The target is 4-hydroxybenzoyl-CoA thioesterase from Commensalibacter.

Target sequence: MEIMAQEGDEVLTKARLMSKDEIQNYQFRICYEDTDAGGVVYHAKYLGIAERARTECIRRLGGTVAELYYEYGQILVVRQMEIQYKKPLFLDDMANVRTSLITALGASCWLSQVFSREDEIVTEIKLQLVCLKKSDYTPSPFPRNWQKIFDALSEVNS

Starting nanobody, numbered sequentially along the chain: QVQLQESGGGLVQPGGSLRLSCAASGFTVSTYYMSWVRQAPGEGREWVSGISAGSGSTDYADSVKGRFTIARDNVKNTLYLLMDSLKSDDTAVYYCAKALHVYYKRGIIFVDSWGQGTQVTVSS

The predicted pose of the binder on its target:
Amino acid sequence: MEIMAQEGDEVLTKARLMSKDEIQNYQFRICYEDTDAGGVVYHAKYLGIAERARTECIRRLGGTVAELYYEYGQILVVRQMEIQYKKPLFLDDMANVRTSLITALGASCWLSQVFSREDEIVTEIKLQLVCLKKSDYTPSPFPRNWQKIFDALSEVNS
Amino acid sequence: QVQLQESGGGLVQPGGSLRLSCAASGFTVSTYYMSWVRQAPGEGREWVSGISAGSGSTDYADSVKGRFTIARDNVKNTLYLLMDSLKSDDTAVYYCAKALHVYYKRGIIFVDSWGQGTQVTVSS
């Protein structure tokens, strides 16, 4: 059941303005918990950082995992992921993760998540998210507001 | 492609009035949520007013409610801000903003494009 309906009497009295760059880019300081004994980010930690980056990106656009779960009875899962580790990240580095849409279908999407340090690309991720019913783990279309969120993440001007 | 050109700013005395214009090209203003945003020296950008796609329902920040009026002219593809009873606190650069989406529940406007701005100065 989809509850999101446009009402003609919705108004704003305060608003936070966000640009596309502010939404798509997530800065993250590399801390002890992210590194191995050699002071470089352990390869599996990129998965957790990427998850936080895309979760925050989607939240900035008005979507939350709690909304999916409690209002739509849906969950997100990562079905597959492709990672290229090009250069290391070190303790105390400031990493940036840019999240963008590669493609979207009714119940799935592919995202690009590019890690950089300053202007240098260090790791690239392509991943597939799938929207499932929480009751039986079968595929279920994204709600309409989530479809708009993914459209907003396209690098092509829409 | 998409362009937004603000004009109509200037120097006015407190209590005065101004009309700002935002000429748009590359898109139709009535099909997007359009906003006025201002930025005072040393401050972040502050949302001032908006007008919804289609119906033209208007929104105002509390600080300007009753004094400012947002309007659009669909024939000229132009957005306006009529400012009355101006105060020194209204001194700022005023920008026209095209929103890609508005998240009313969270109070977030996702801004796609901005103009170059027009300076409004209210002298004491």

All structures here were computed rather than measured, so every effect on binding is a prediction.

When Tyr33→Phe was introduced into the starting nanobody, predicted binding declined. This CDR1 tyrosine had only grazed the target's Leu12, and without its hydroxyl the binder could not be placed reliably. So faint a contact does not explain the loss. The starting sequence remained the working design.

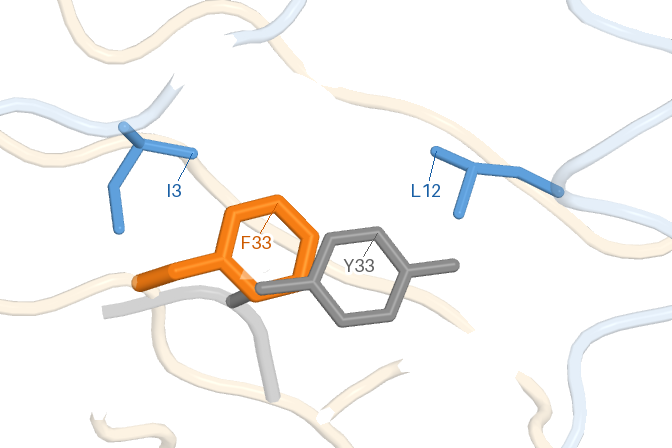
Tyr33→Phe, with the old side chain in gray, the new one in orange and target residues Ile3 and Leu12 in blue. The close-ups each come from a single predicted structure, whose polar contacts are dashed; the text goes by what most predictions agree on, which may be fewer bonds.

The Leu100→Ser variant showed essentially unchanged binding in the model. Leu100, in CDR3, had brushed the target's Ala152, whereas serine found no lasting partner, and the binder's Phe110 picked up a contact with target Met18. The leucine apparently contributed little here, but the swap offered no advantage and was dropped.

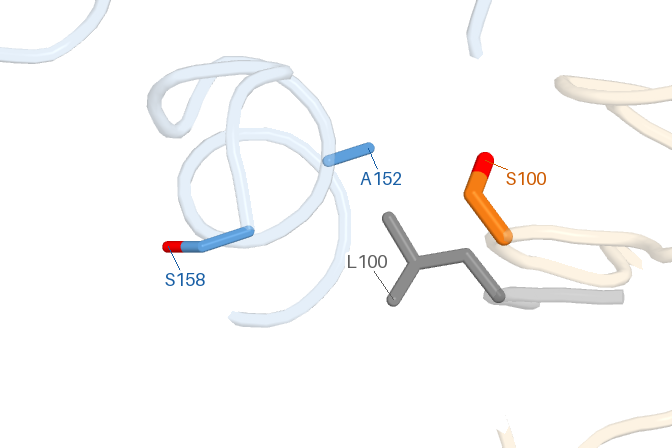
Leu100→Ser beside target residues Ala152 and Ser158.

A variant combining Tyr103→Leu and Gly107→Tyr was expected to come out ahead of the working design. Both positions lie in CDR3. Tyr103 had rested against the target's Gly62, and leucine reached the hydrophobic Leu61 as well. Tyr107 kept the glycine's main-chain hydrogen bond with target Arg16 and added packing against Lys14. Both swaps were carried forward.

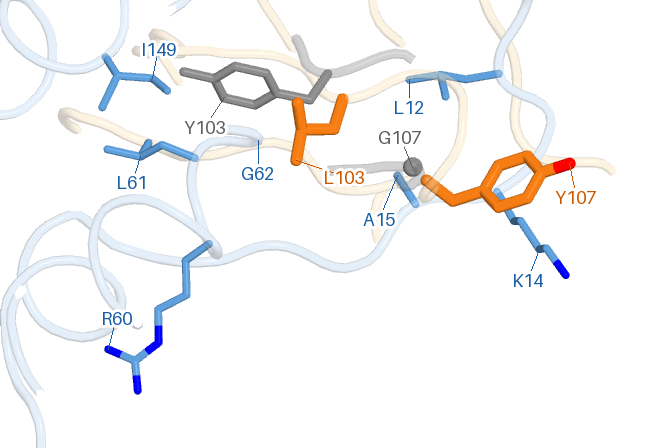
Tyr103→Leu and Gly107→Tyr among target residues including Lys14, Leu61 and Gly62.

With the reversal Tyr107→Gly, computed affinity seemed about the same. The contact with target Lys14 disappeared, while the bond to Arg16, which needs no side chain, survived. This suggests that Leu103 had supplied most of the preceding gain. The working design kept Tyr107.

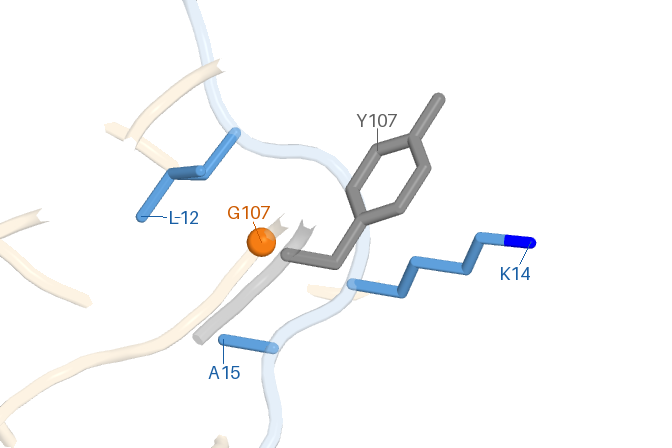
Tyr107→Gly near target residues Leu12, Lys14 and Ala15.

Predicted affinity for Tyr107→Phe together with Ile109→Leu was severely compromised. Ile109 in CDR3 had nestled against the target's Leu12, Ala15 and Leu17 while its backbone hydrogen-bonded to the strand residues Arg16 and Met18. The variant had no dependable binding position. Isoleucine branches next to the backbone and suits strand-like geometry, so leucine may have fitted poorly, although the two swaps were not separated. Neither was kept.

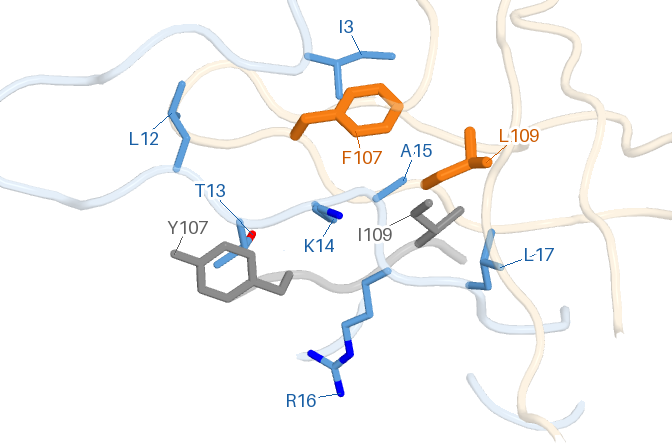
Tyr107→Phe and Ile109→Leu with target residues including the stretch from Leu12 to Leu17.

When Leu103→Ile was introduced, modelled binding held roughly steady. Isoleucine lay against the target's Leu61 and Gly62 just as leucine had, so this site appeared indifferent to where the side chain branched. Leu103 stayed.

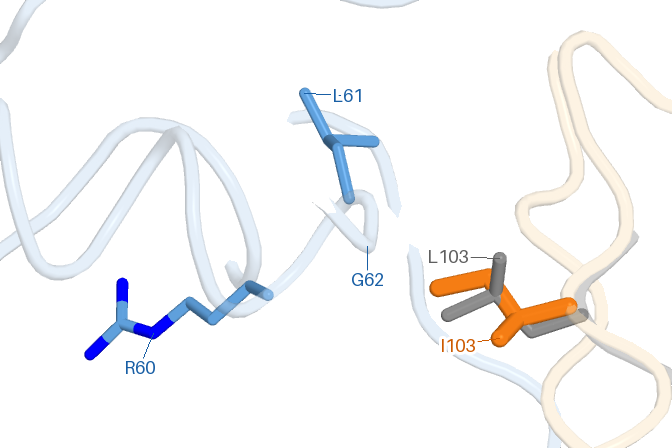
Leu103→Ile beside target residues Arg60, Leu61 and Gly62.

The Leu100→Arg variant showed far poorer predicted binding. In the working design, Leu100 made only glancing contact with the target's Ala152 and Asn157, yet with arginine no convincing complex formed. A long, positively charged side chain may have been hard to accommodate near target Lys20. The swap was discarded.

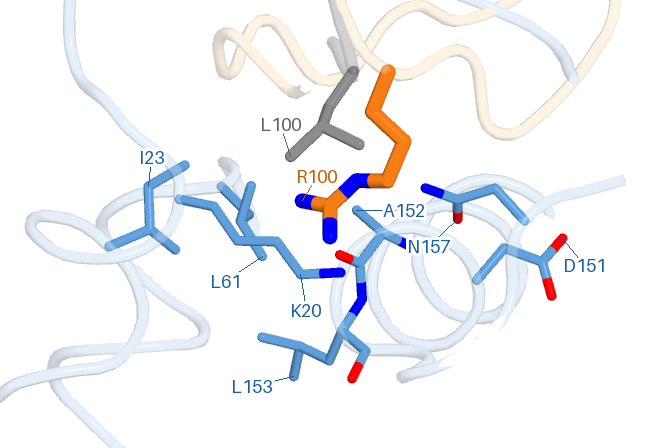
Leu100→Arg laid onto the working design's pose, with target residues including Lys20, Ala152 and Asn157.

The pair Asp59→Gln and Tyr107→Trp was expected to fall far behind the working design. Asp59, in CDR2, had touched the target's Leu12 and hydrogen-bonded to its backbone, while Tyr107 had lain against Lys14. With both replaced, the binder's placement became uncertain. The longer, neutral glutamine might have lost that bond, or tryptophan might have been too bulky, but neither can be blamed alone. Both were left behind.

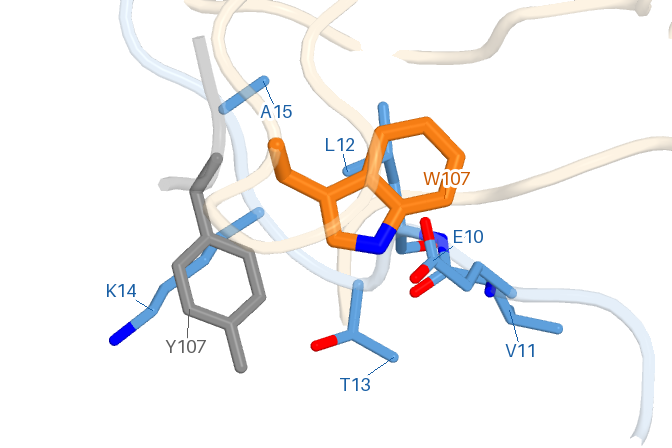
Tyr107→Trp in the double variant, overlaid on the working design's pose, with target residues Glu10 through Ala15.

The Leu100→Thr variant's computed affinity appeared much lower than the working design's. Leucine's light contacts with target Ala152 and Asn157 gave way to a poorly defined complex. Threonine's branching may have disturbed the CDR3 loop, since unbranched serine had been tolerated, albeit in the starting background. Leucine was retained.

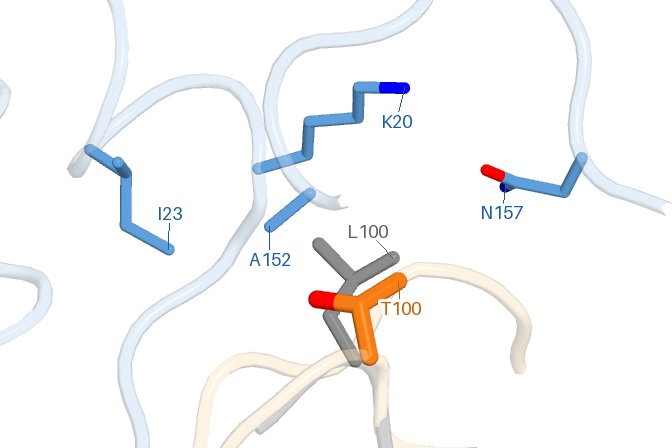
Leu100→Thr superimposed on the working design's pose, with target residues Lys20, Ile23, Ala152 and Asn157.

For Leu100→Trp, predicted affinity was badly compromised. Where leucine had skimmed target Ala152 and Asn157, the large indole left the binder without a credible fit. Crowding is plausible, but size cannot also account for threonine, and the contacts alone do not explain this position's sensitivity. The working design was unchanged.

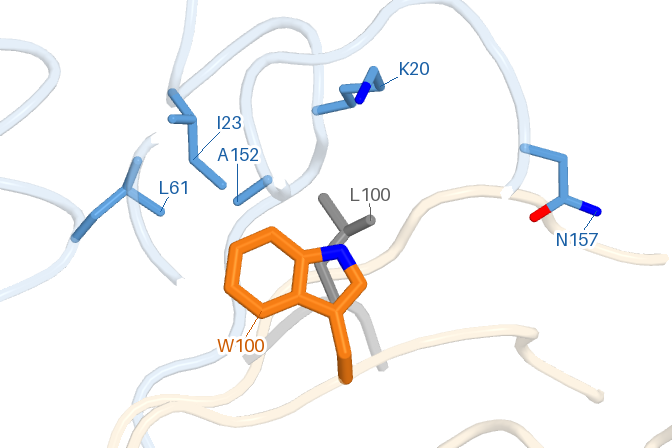
Leu100→Trp among target residues Lys20, Ile23, Leu61, Ala152 and Asn157.

When Leu103→Ser was introduced, predicted binding improved. Serine gave up leucine's packing against target Leu61 and Gly62, only grazing them and Leu12. Further along CDR3, however, Lys105 gained a salt bridge with the target's Glu67, and Arg106 came to rest against its Arg59. A small polar residue may have let the loop settle differently, trading local packing for contacts made by its neighbours. Ser103 entered the working design.

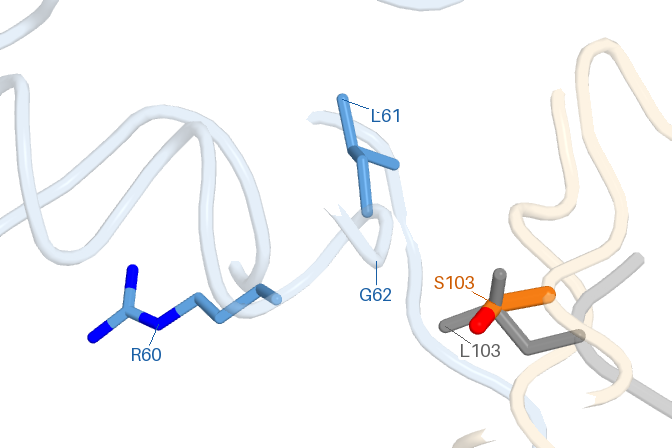
Leu103→Ser beside target residues Arg60, Leu61 and Gly62.

The variant carrying Tyr104→Gly and Arg106→Asp showed much poorer binding in the model. In CDR3, Tyr104 had covered the target's loop residues Glu10, Val11 and Leu12, and Arg106 had hydrogen-bonded to the backbone of target Arg59 despite their shared positive charge. No trustworthy arrangement emerged for the variant. Aspartate should have removed the repulsion, which makes the lost aromatic ring a reasonable suspect, though neither swap was tried alone. Both were rejected.

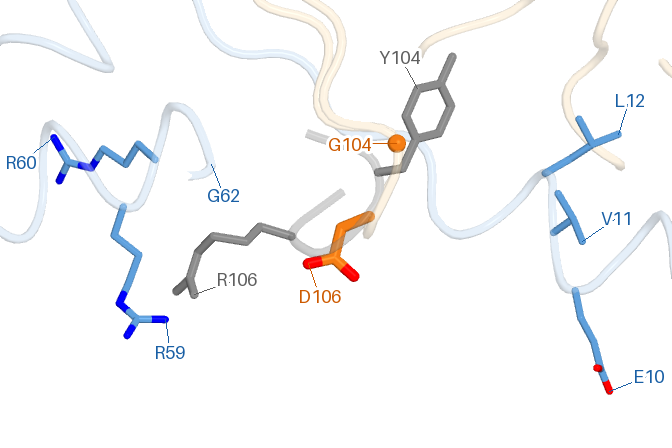
Tyr104→Gly and Arg106→Asp with target residues including Glu10, Val11, Leu12 and Arg59.

Ser103→Arg was expected to land far behind the working design. Serine had sat lightly against target Leu12, Leu61 and Gly62, and with arginine the binder had no clear position. Bulky tyrosine had been accommodated here, so charge may have mattered more than size, perhaps because of the target's nearby Lys148. Serine stayed.

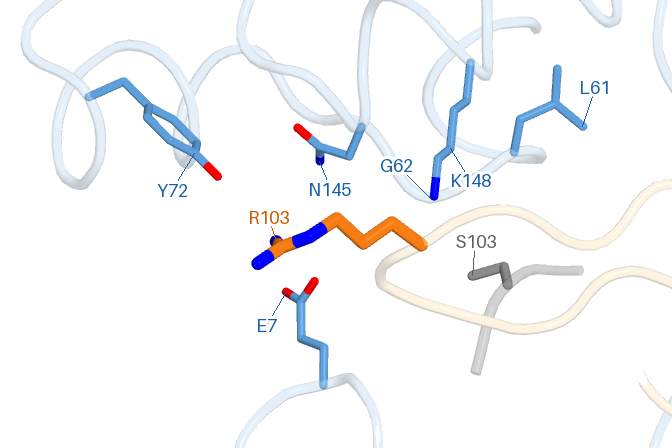
Ser103→Arg laid onto the working design's pose, with target residues including Leu61, Gly62 and Lys148.

With Phe110→Val, computed affinity appeared higher. This CDR3 phenylalanine had spread across the target's Ser19, Lys20, Ile23, Leu61 and Ala152, while valine touched only the helix residues Lys20 and Ile23. The binder's Leu100 gained packing against target Lys20, and its Val111 lost contact with target Leu17. Compact, strand-favoring valine may have seated the loop more comfortably, a reminder that a wider reach need not mean a better fit. Val110 was carried forward.

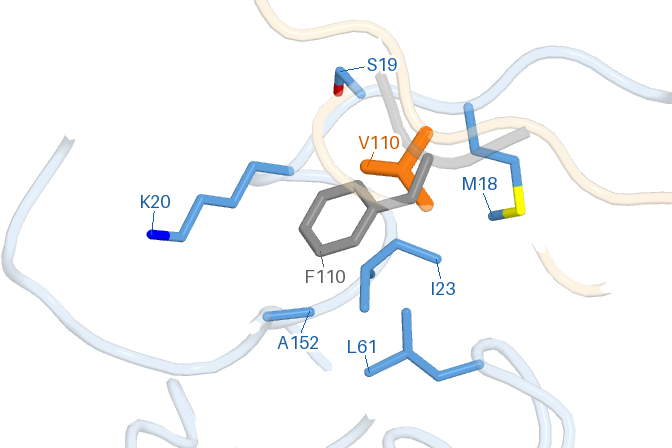
Phe110→Val among target residues including Lys20, Ile23, Leu61 and Ala152.

Predicted affinity for Arg106→Thr was improved. Arginine had pressed against the target's Arg59, holding two positive charges close together. Threonine instead hydrogen-bonded to the backbone of target Arg60. Relief of the repulsion and the new bond probably both helped, and the swap was kept.

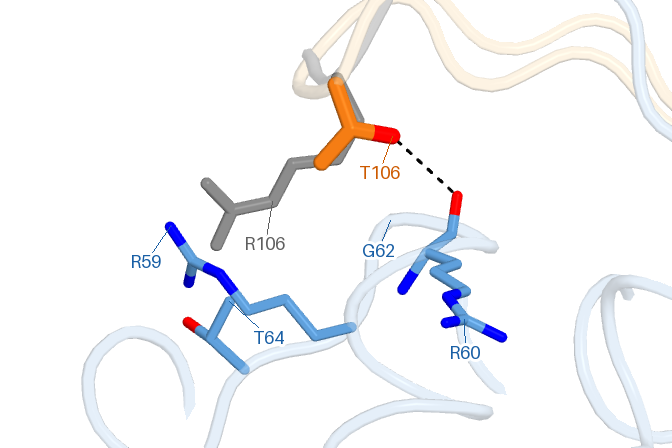
Arg106→Thr near target residues Arg59, Arg60, Gly62 and Thr64.

The best design of the series therefore carried Tyr103→Ser, Arg106→Thr, Gly107→Tyr and Phe110→Val, all in CDR3. It was predicted to bind far better than the starting nanobody, with a confidently modelled interface.

Final sequence: QVQLQESGGGLVQPGGSLRLSCAASGFTVSTYYMSWVRQAPGEGREWVSGISAGSGSTDYADSVKGRFTIARDNVKNTLYLLMDSLKSDDTAVYYCAKALHVSYKTYIIVVDSWGQGTQVTVSS

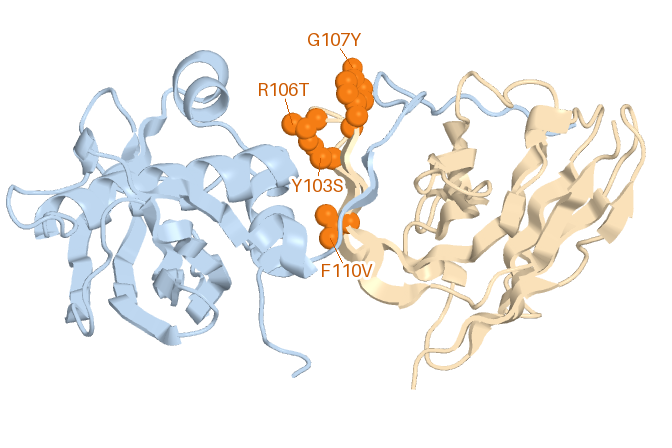
The whole final complex, with the target in pale blue, the binder in pale orange and the side chains that differ from the start as orange spheres.

Overall, the predictions favor a binder whose CDR3 backbone pairs with the target's strand at Arg16 and Met18, through binder positions 107, 109 and 111. Hydrophobic side chains surrounded this pairing: the binder's Ile109 and framework Trp47 met target Leu12, Ala15 and Leu17, and framework Val37 also met Leu17. The target loop from Glu10 to Thr13 was held by the binder's aromatic Tyr104 and by hydrogen bonds from Asp59 and the backbone of Asp62.

Toward the target's helices, the predictions favor a small serine at binder position 103, a neutral hydrogen-bonding threonine at 106 and a compact hydrophobic valine at 110. Alongside them, the binder's Lys105 paired with target Glu67, Leu100 lay against target Lys20 and Ala152, and His101 contacted target Leu61, Lys148, Ile149 and Ala152. At binder position 107, the backbone seemed to matter more than the side chain.

The predictions argue against arginine at binder positions 100, 103 and 106, each near a positively charged target residue, and against threonine or tryptophan at 100 and phenylalanine at 33. They also suggest preserving the binder's Asp59, Tyr104 and Ile109, with the caution that each was replaced only alongside another swap.